A phenylalanine near the start of a helix marks this site on AcpP, a putative acyl carrier protein from Magnetospira sp. Methionines and isoleucines extend the hydrophobic surface, with acidic residues around it. The binder is a 90-residue minibinder. All structures and binding changes here come from computation, not from experiment.

Target sequence: MSQETMETEVRHLLAAIIDTDAAALTPEAAINSFPGWDSFAHMNIMMMLNETFQVPIDETTIIRCTSLSGILEMLKT

Starting binder: RRRLERLLRIRRERGGGEEVARALEGFSDEELAEVLEEIREALEEGESEAIDILVEVAREIQRRGEPSELQRRAMDAAFAELIEMLAARQ

Predicted starting complex, target first:
């Protein structure tokens, strides 16, 4: 999967959870600063990352995945 | 922090997250919110083991569908404390 395709997929999934347009999600979009990205949405995002990309859910990933850029960086490897 | 301590004991002694998840299925919506408040207090004191229970509570609330207003407020408070605790460790 190309990075552009992965980024597009991630933006789509986040947009659905947060209830926003995927185009509104800049790399700086983050928990408690982007509309709709509250704590409950963040736990839903973590569960989506776990199901879709096999990201473990733990204290490290919860803090690393608090922005779009953080999520994409973690998925690069 | 009677409910949190019981859940932590279940996690340690009986099979980790799966047994906690099973126990949470029996909790009312109000009890889940009360556990979240106990988690907030534990995180304020630096008890990071409570994070594992927070994850299981969030998963159970999601399984039930839309969170109640009480559950959402309790989740927001617990998660805010978690973020503060983790940021302080950087």
């Amino acid at each position: 999967m190309s990075q552009e395709t992965m980024e597009t997929e991630v933006r789509h999934l986040l947009a659905a959870i947060i209830d926003t347009d995927a185009a509104a999600l800049t790399p700086e979009a983050a928990i408690n600063s982007f509309p709709g990205w509250d704590s409950f949405a963040h736990m839903n995002i973590m569960m989506m990352l776990n199901e879709t990309f096999q990201v473990p859910i733990d204290e490290t990933t919860i803090i690393r995945c608090t922005s779009l850029s953080g999520i994409l960086e973690m998925l690069k490897t | 922090r009677r409910r949190l301590e019981r859940l932590l004991r279940i996690r340690r002694e009986r099979g980790g997250g799966e047994e906690v998840a099973r126990a949470l299925e029996g909790f009312s919506d109000e009890e889940l919110a009360e556990v979240l408040e106990e988690i907030r207090e534990a995180l304020e004191e630096g008890e990071s083991e409570a994070i594992d229970i927070l994850v299981e509570v969030a998963r159970e609330i999601q399984r039930r569908g839309e969170p109640s207003e009480l559950q959402r407020r309790a989740m927001d408070a617990a998660f805010a404390e978690l973020i503060e605790m983790l940021a302080a460790r950087q």

Initially, the binder's fourth helix lies against target M43, M47, I57 and E59, and its fifth runs from target F40 to I63. Each round applies swaps to the reference, the best design so far.

Round 1 makes I61Y/M75L in the fourth and fifth helices, where both old residues touch target F40. Following these swaps, the complex shows improved predicted binding and becomes the reference. Y61 has no steady contact, while L75 meets target F40 and M43. Leucine may fill that hydrophobic corner better, though either swap could be responsible.

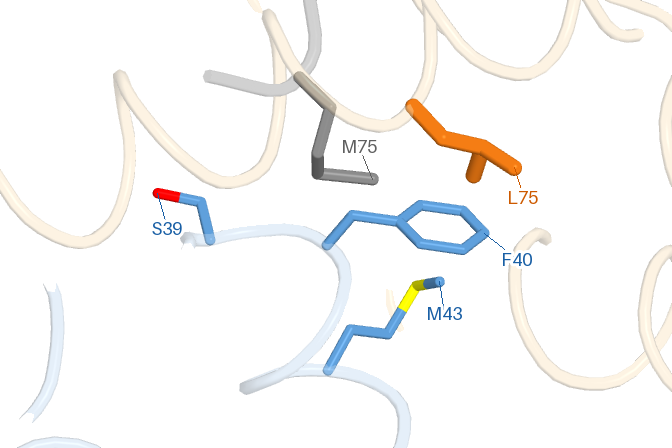
M75L beside target S39, F40 and M43, with the old side chain gray, the new one orange and target residues blue. In every panel, a dashed line is a polar contact in that particular model; only those that persist from model to model count as bonds in the text.

Round 2 tries S48P/R89E. Binder S48 hydrogen-bonds to target E59, and R89 forms a salt bridge with it. The variant is predicted to bind far worse. No reliable pose emerges. Proline may distort the fourth helix, and glutamate would put like charges together.

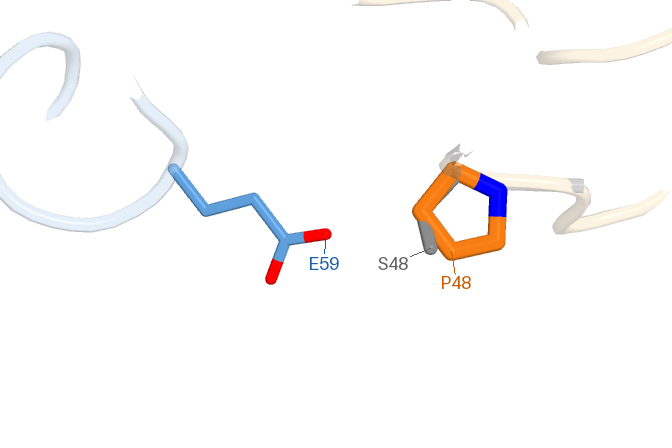
S48P near target E59, with the variant laid onto the earlier design's pose.

Round 3 introduces R59V/P67R. Binder R59 hydrogen-bonds to target N50, while the loop residue P67 grazes target F40. This variant is a much weaker binder in the model, which cannot place it with confidence. Valine cannot make that hydrogen bond, and losing proline may loosen the loop.

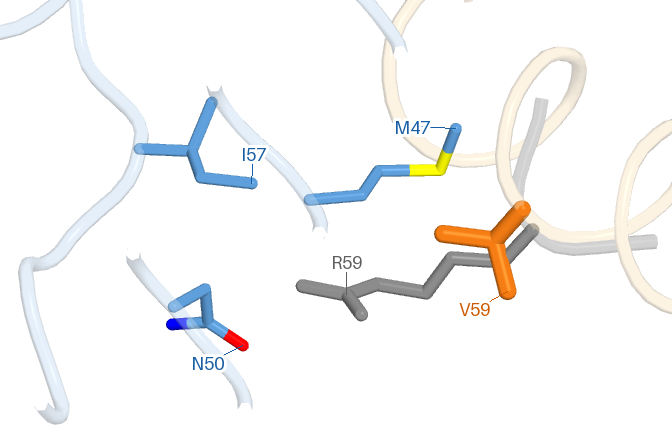
R59V with target M47, N50 and I57.

In round 4, Q62I/L86I replaces a glutamine resting on target M47 and a leucine contacting target E59, I62 and I63. Predicted binding is diminished. The isoleucine at 62 touches target N44 and M47, but the one at 86 misses target I62. Binder S48 and R59 also lose their hydrogen bonds, which may outweigh the added packing.

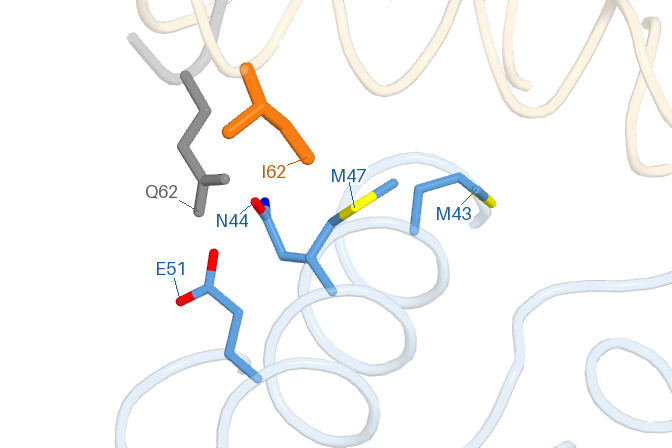
Q62I among target M43, N44, M47 and E51.

Round 5 tests L36I/D76I. Binder L36, in the third helix, has no steady target contact. D76 sits near the like-charged target D38, but lies against F40 and hydrogen-bonds to its backbone. The complex shows impaired binding in the prediction. I36 stays off the interface, and I76 keeps only the F40 packing. Relieving the repulsion may not repay the lost hydrogen bond.

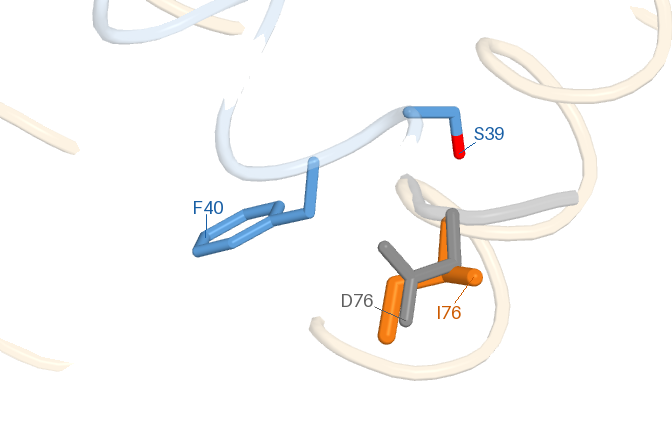
D76I next to target S39 and F40.

Round 6 makes I10L/L82F. Binder I10, in the first helix, makes no lasting target contact, and L82 only brushes target I62. The variant is expected to bind far worse. L10 remains uninvolved, while F82 presses on target E59 and I62. The ring may crowd its neighbours, since binder I51 shifts from target E59 to I62 and binder L86 loses I62.

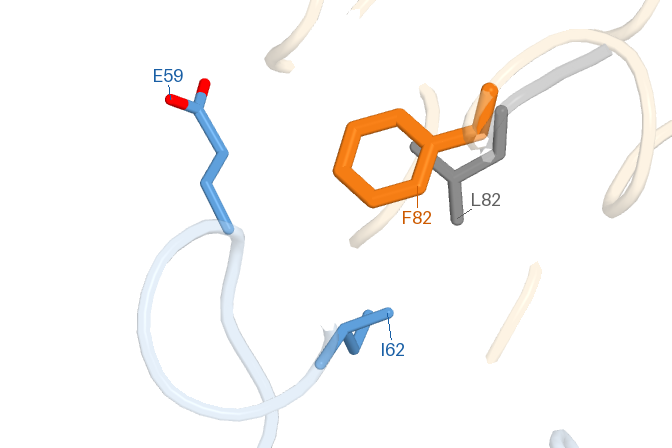
L82F against target E59 and I62.

Round 7 brings F79W/A87L, both in the fifth helix. Binder F79 sits on target S39, H42 and M43, and A87 just reaches target I63. The variant is a much stronger predicted binder and becomes the reference. W79 retains those neighbours, adds target M46 and I62, and hydrogen-bonds to H42, while L87 settles on I63. The larger indole, with its NH donor, plausibly suits this mostly hydrophobic pocket, but the two contributions cannot be separated.

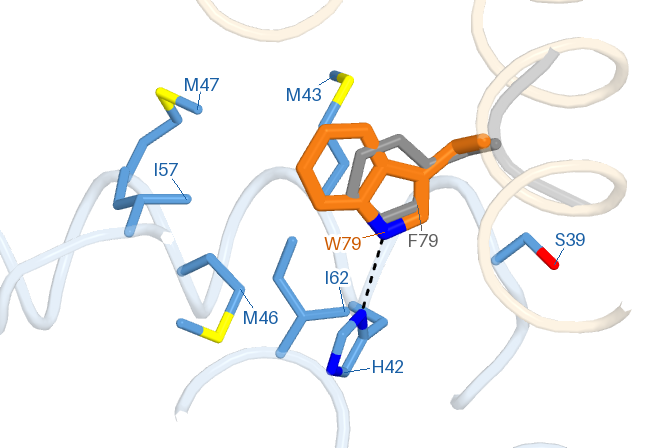
F79W surrounded by target S39, H42, M43, M46, M47, I57 and I62.

In round 8, I83V/L86K changes a residue lightly touching target I31, S39, H42 and I63, along with the leucine on target E59, I62 and I63. Modelled binding is sharply diminished. V83 contacts only target I31. K86 forms a salt bridge with target E59 but gives up I62, and binder L87 leaves I63. The charge pair seems a poor trade for hydrophobic packing.

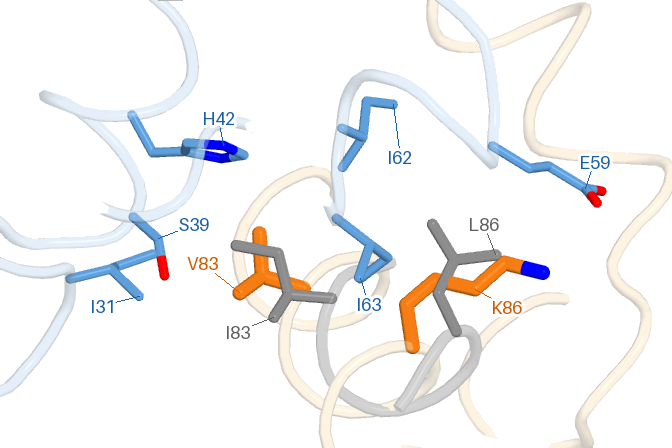
L86K and I83V with target I31, S39, H42, E59, I62 and I63.

Round 9 tries A58V/L75V. Binder A58 faces target M43 and M47, and L75 spans target F40 and M43. After the swaps, the complex shows impaired predicted binding. V58 keeps both methionines, but V75 loses F40, as does the backbone hydrogen bond from binder D76. Valine is probably too short at 75, and it favors helices less than either original residue.

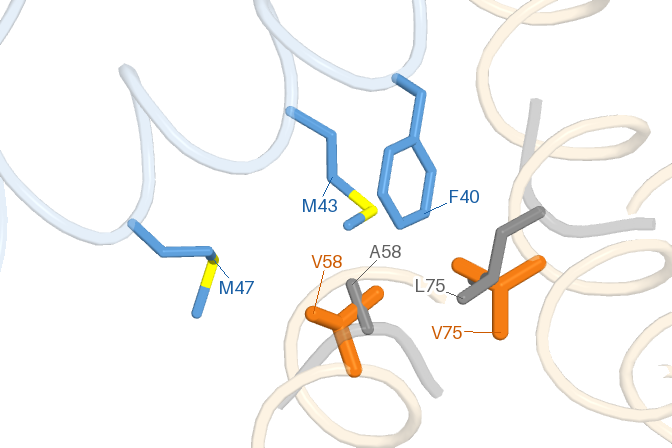
A58V and L75V beside target F40, M43 and M47.

Round 10 pairs D76F/L86I, replacing the aspartate bonded to the target F40 backbone and the leucine on target E59, I62 and I63. The variant is computed to bind worse. F76 lies across target D38, S39 and F40 without the hydrogen bond, and I86 keeps leucine's partners. The lost bond or isoleucine's different branching could account for the decline.

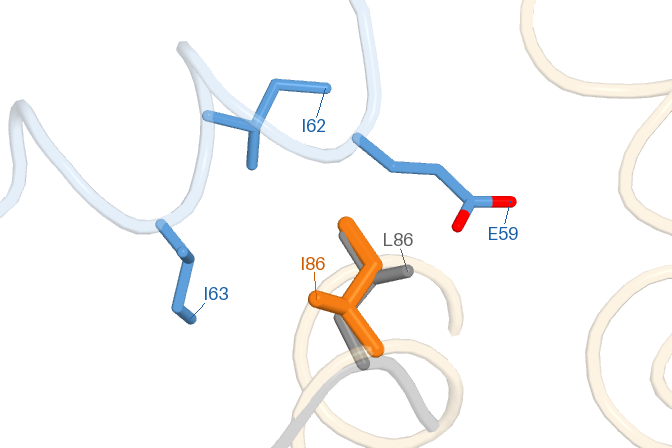
L86I against target E59, I62 and I63.

Round 11 tests Q62K/D76F. Binder Q62 now rests on target M47 and hydrogen-bonds to E51, while D76 bonds to the target F40 backbone. The variant is predicted to be about as effective a binder as the reference, which stays. K62 keeps only M47, and F76 again covers target D38, S39 and F40. Both hydrogen bonds go, so their loss is apparently tolerable or offset, perhaps by the ring's packing.

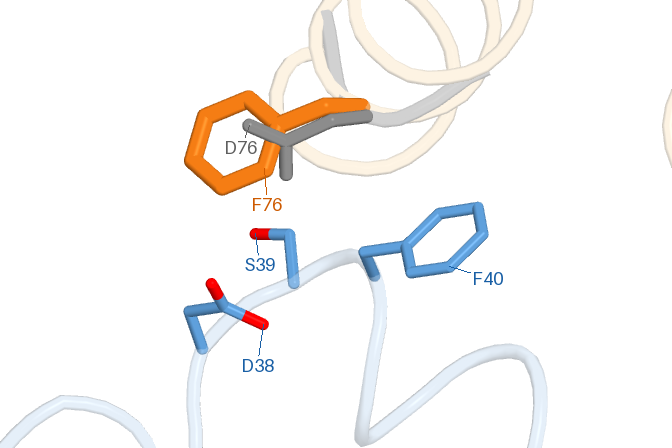
D76F over target D38, S39 and F40.

In round 12, R59H/I83Q changes the arginine bonded to target N50 and the isoleucine skimming target I31, S39, H42 and I63. Predicted binding is greatly diminished. H59 touches target M47 but loses N50. Q83 meets target S39 and hydrogen-bonds to H42. That new bond may not compensate for the missing one, or for placing a polar group among hydrophobic neighbours.

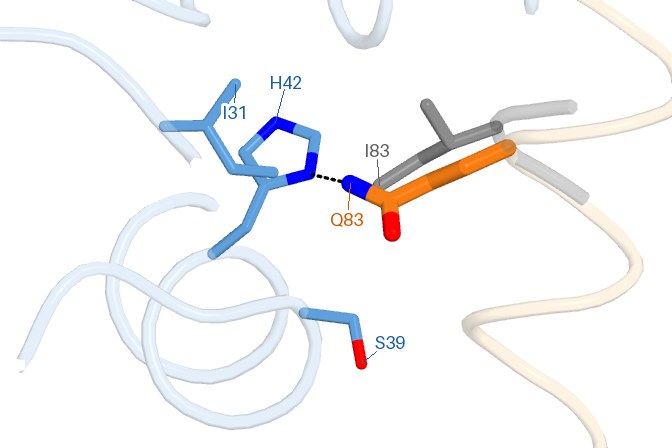
I83Q near target I31, S39 and H42.

Round 13 makes D76E/L86R, at the aspartate bonded to the target F40 backbone and the leucine covering target E59, I62 and I63. The modelled complex shows severely impaired binding. E76 remains close to the negative target D38 yet loses the hydrogen bond. R86 pairs with target E59 and lets go of I62. Each swap appears to surrender something useful.

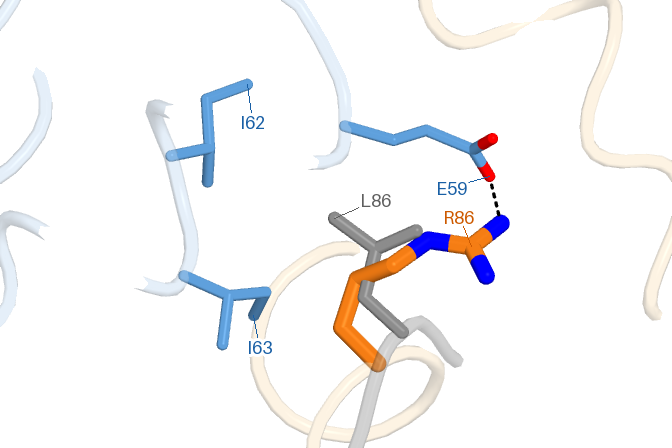
L86R with target E59, I62 and I63.

Round 14 tries L75F/L86K on two leucines, one against target F40 and M43, the other against target E59, I62 and I63. The variant is predicted to bind much worse. F75 keeps the same partners, K86 again trades target I62 for a salt bridge to E59, and binder R59 loses its bond to target N50. A recurring drop with different companion swaps points toward positive charge at 86, without clearing F75.

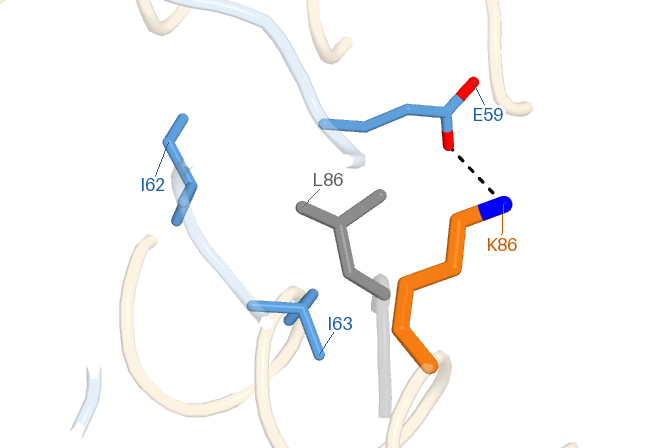
L86K beside target E59, I62 and I63.

Round 15 introduces I51V/D76P. Binder I51 leans on target E59, and D76 hydrogen-bonds to the target F40 backbone. This variant is a far weaker binder by prediction. V51 still touches E59 and P76 still touches F40, but the hydrogen bond disappears and binder R72 comes off F40. Proline likely disturbs the fifth helix.

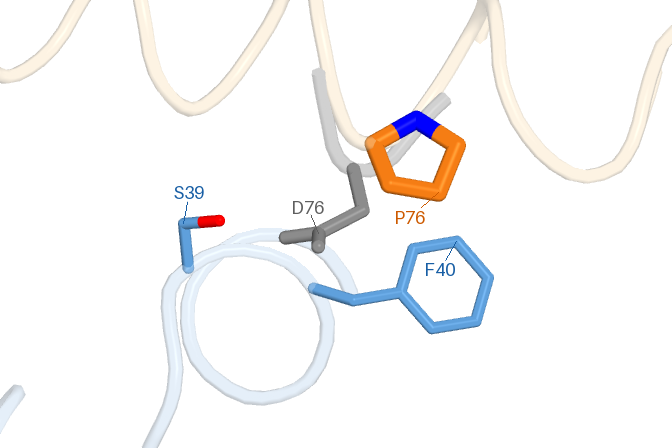
D76P next to target S39 and F40.

In round 16, A58L/L82N replaces the alanine facing target M43 and M47 and the leucine grazing target I62. Computed binding is strongly diminished. Both new residues keep the same partners, while binder R59 loses its bond to target N50 and S48 regains one to target E59. These contacts explain little, though L58 may be too bulky or N82 too polar.

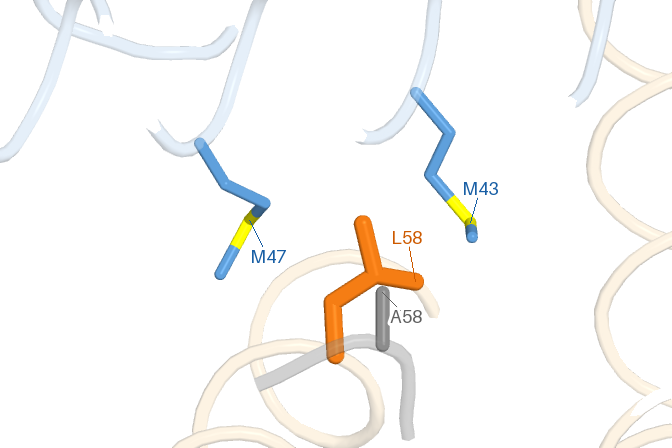
A58L against target M43 and M47.

Round 17 tests G17S/Q62R. Binder G17, in the second helix, has no steady target contact, and Q62 touches target M47 and hydrogen-bonds to E51. The complex shows improved predicted binding and becomes the reference. S17 stays off the interface. R62 lies along target M47 and E51 and forms a salt bridge with E51, which lysine did not. That pairing is the likely gain, although serine could also steady its helix.

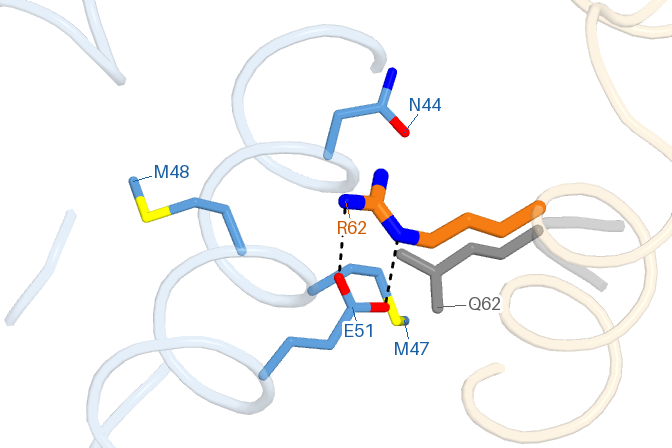
Q62R among target N44, M47, M48 and E51.

Round 18 makes V55I/L86A. Binder V55 contacts target I57, and L86 contacts target E59, I62 and I63. The variant is expected to bind worse. I55 keeps I57, whereas A86 falls short of I62. Binder L82 picks up that contact, but probably cannot replace the missing leucine's bulk.

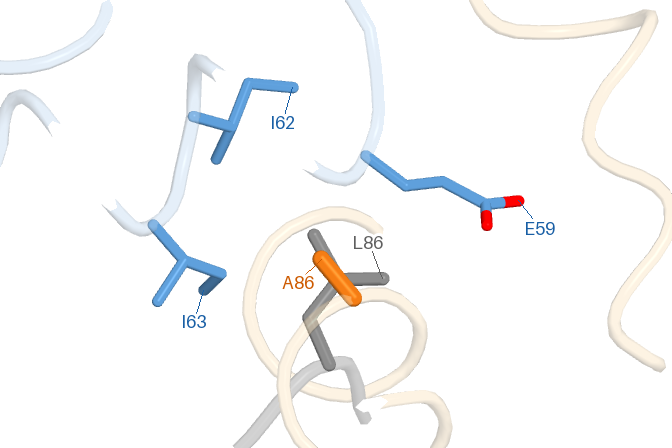
L86A with target E59, I62 and I63.

Round 19 tries R59Y/D76V. Binder R59 lies on target M47 and hydrogen-bonds to N50, while D76 now bonds to the backbone of target S39 and F40. The variant is a weaker predicted binder. Y59 preserves arginine's contacts and adds target I57. V76 loses the backbone bonds, and binder R72 loses its salt bridge to target D38, so the cost may lie mainly around position 76.

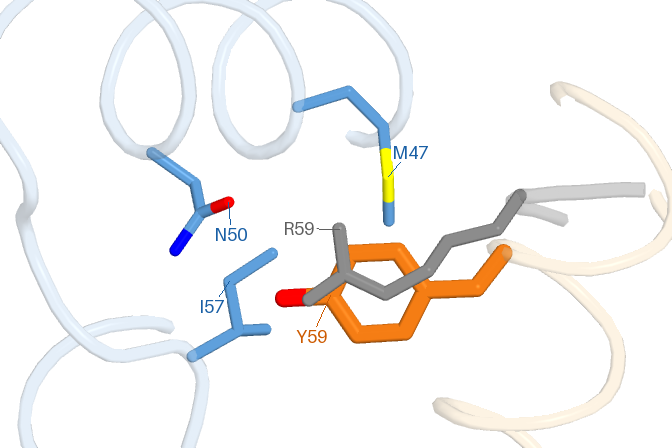
R59Y beside target M47, N50 and I57.

The best design is the round 17 variant, carrying G17S/I61Y/Q62R/M75L/F79W/A87L. It has a confidently modelled interface and is predicted to bind far better than the start.

Final binder: RRRLERLLRIRRERGGSEEVARALEGFSDEELAEVLEEIREALEEGESEAIDILVEVAREYRRRGEPSELQRRALDAAWAELIEMLLARQ

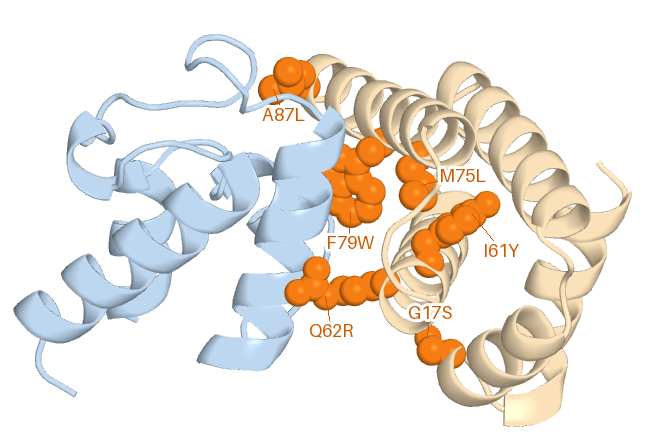
The final complex, with the target pale blue, the binder pale orange and side chains that differ from the start as orange spheres.

The predictions favor a hydrophobic centre with polar partners at its rim, though paired swaps leave every single-position preference an inference. In the centre, they favor tryptophan at binder 79, filling the space by target M43, M46 and I62 and bonding to H42. Leucines suit binder 75, against target F40 and M43, and binder 86 and 87, over target I63. Position 58 fares best as a small alanine, and 82 and 83 as leucine and isoleucine.

At the rim, the model favors arginines at binder 59, 62, 72 and 89, facing target N50, E51, D38 and E59 respectively. Aspartate at 76 bonds to the target backbone despite the nearby D38, and no variant replacing it comes out ahead. The predictions argue against prolines at 48 and 76, an acid facing target E59, and lysine or arginine at 86, where a salt bridge comes at the expense of hydrophobic contact.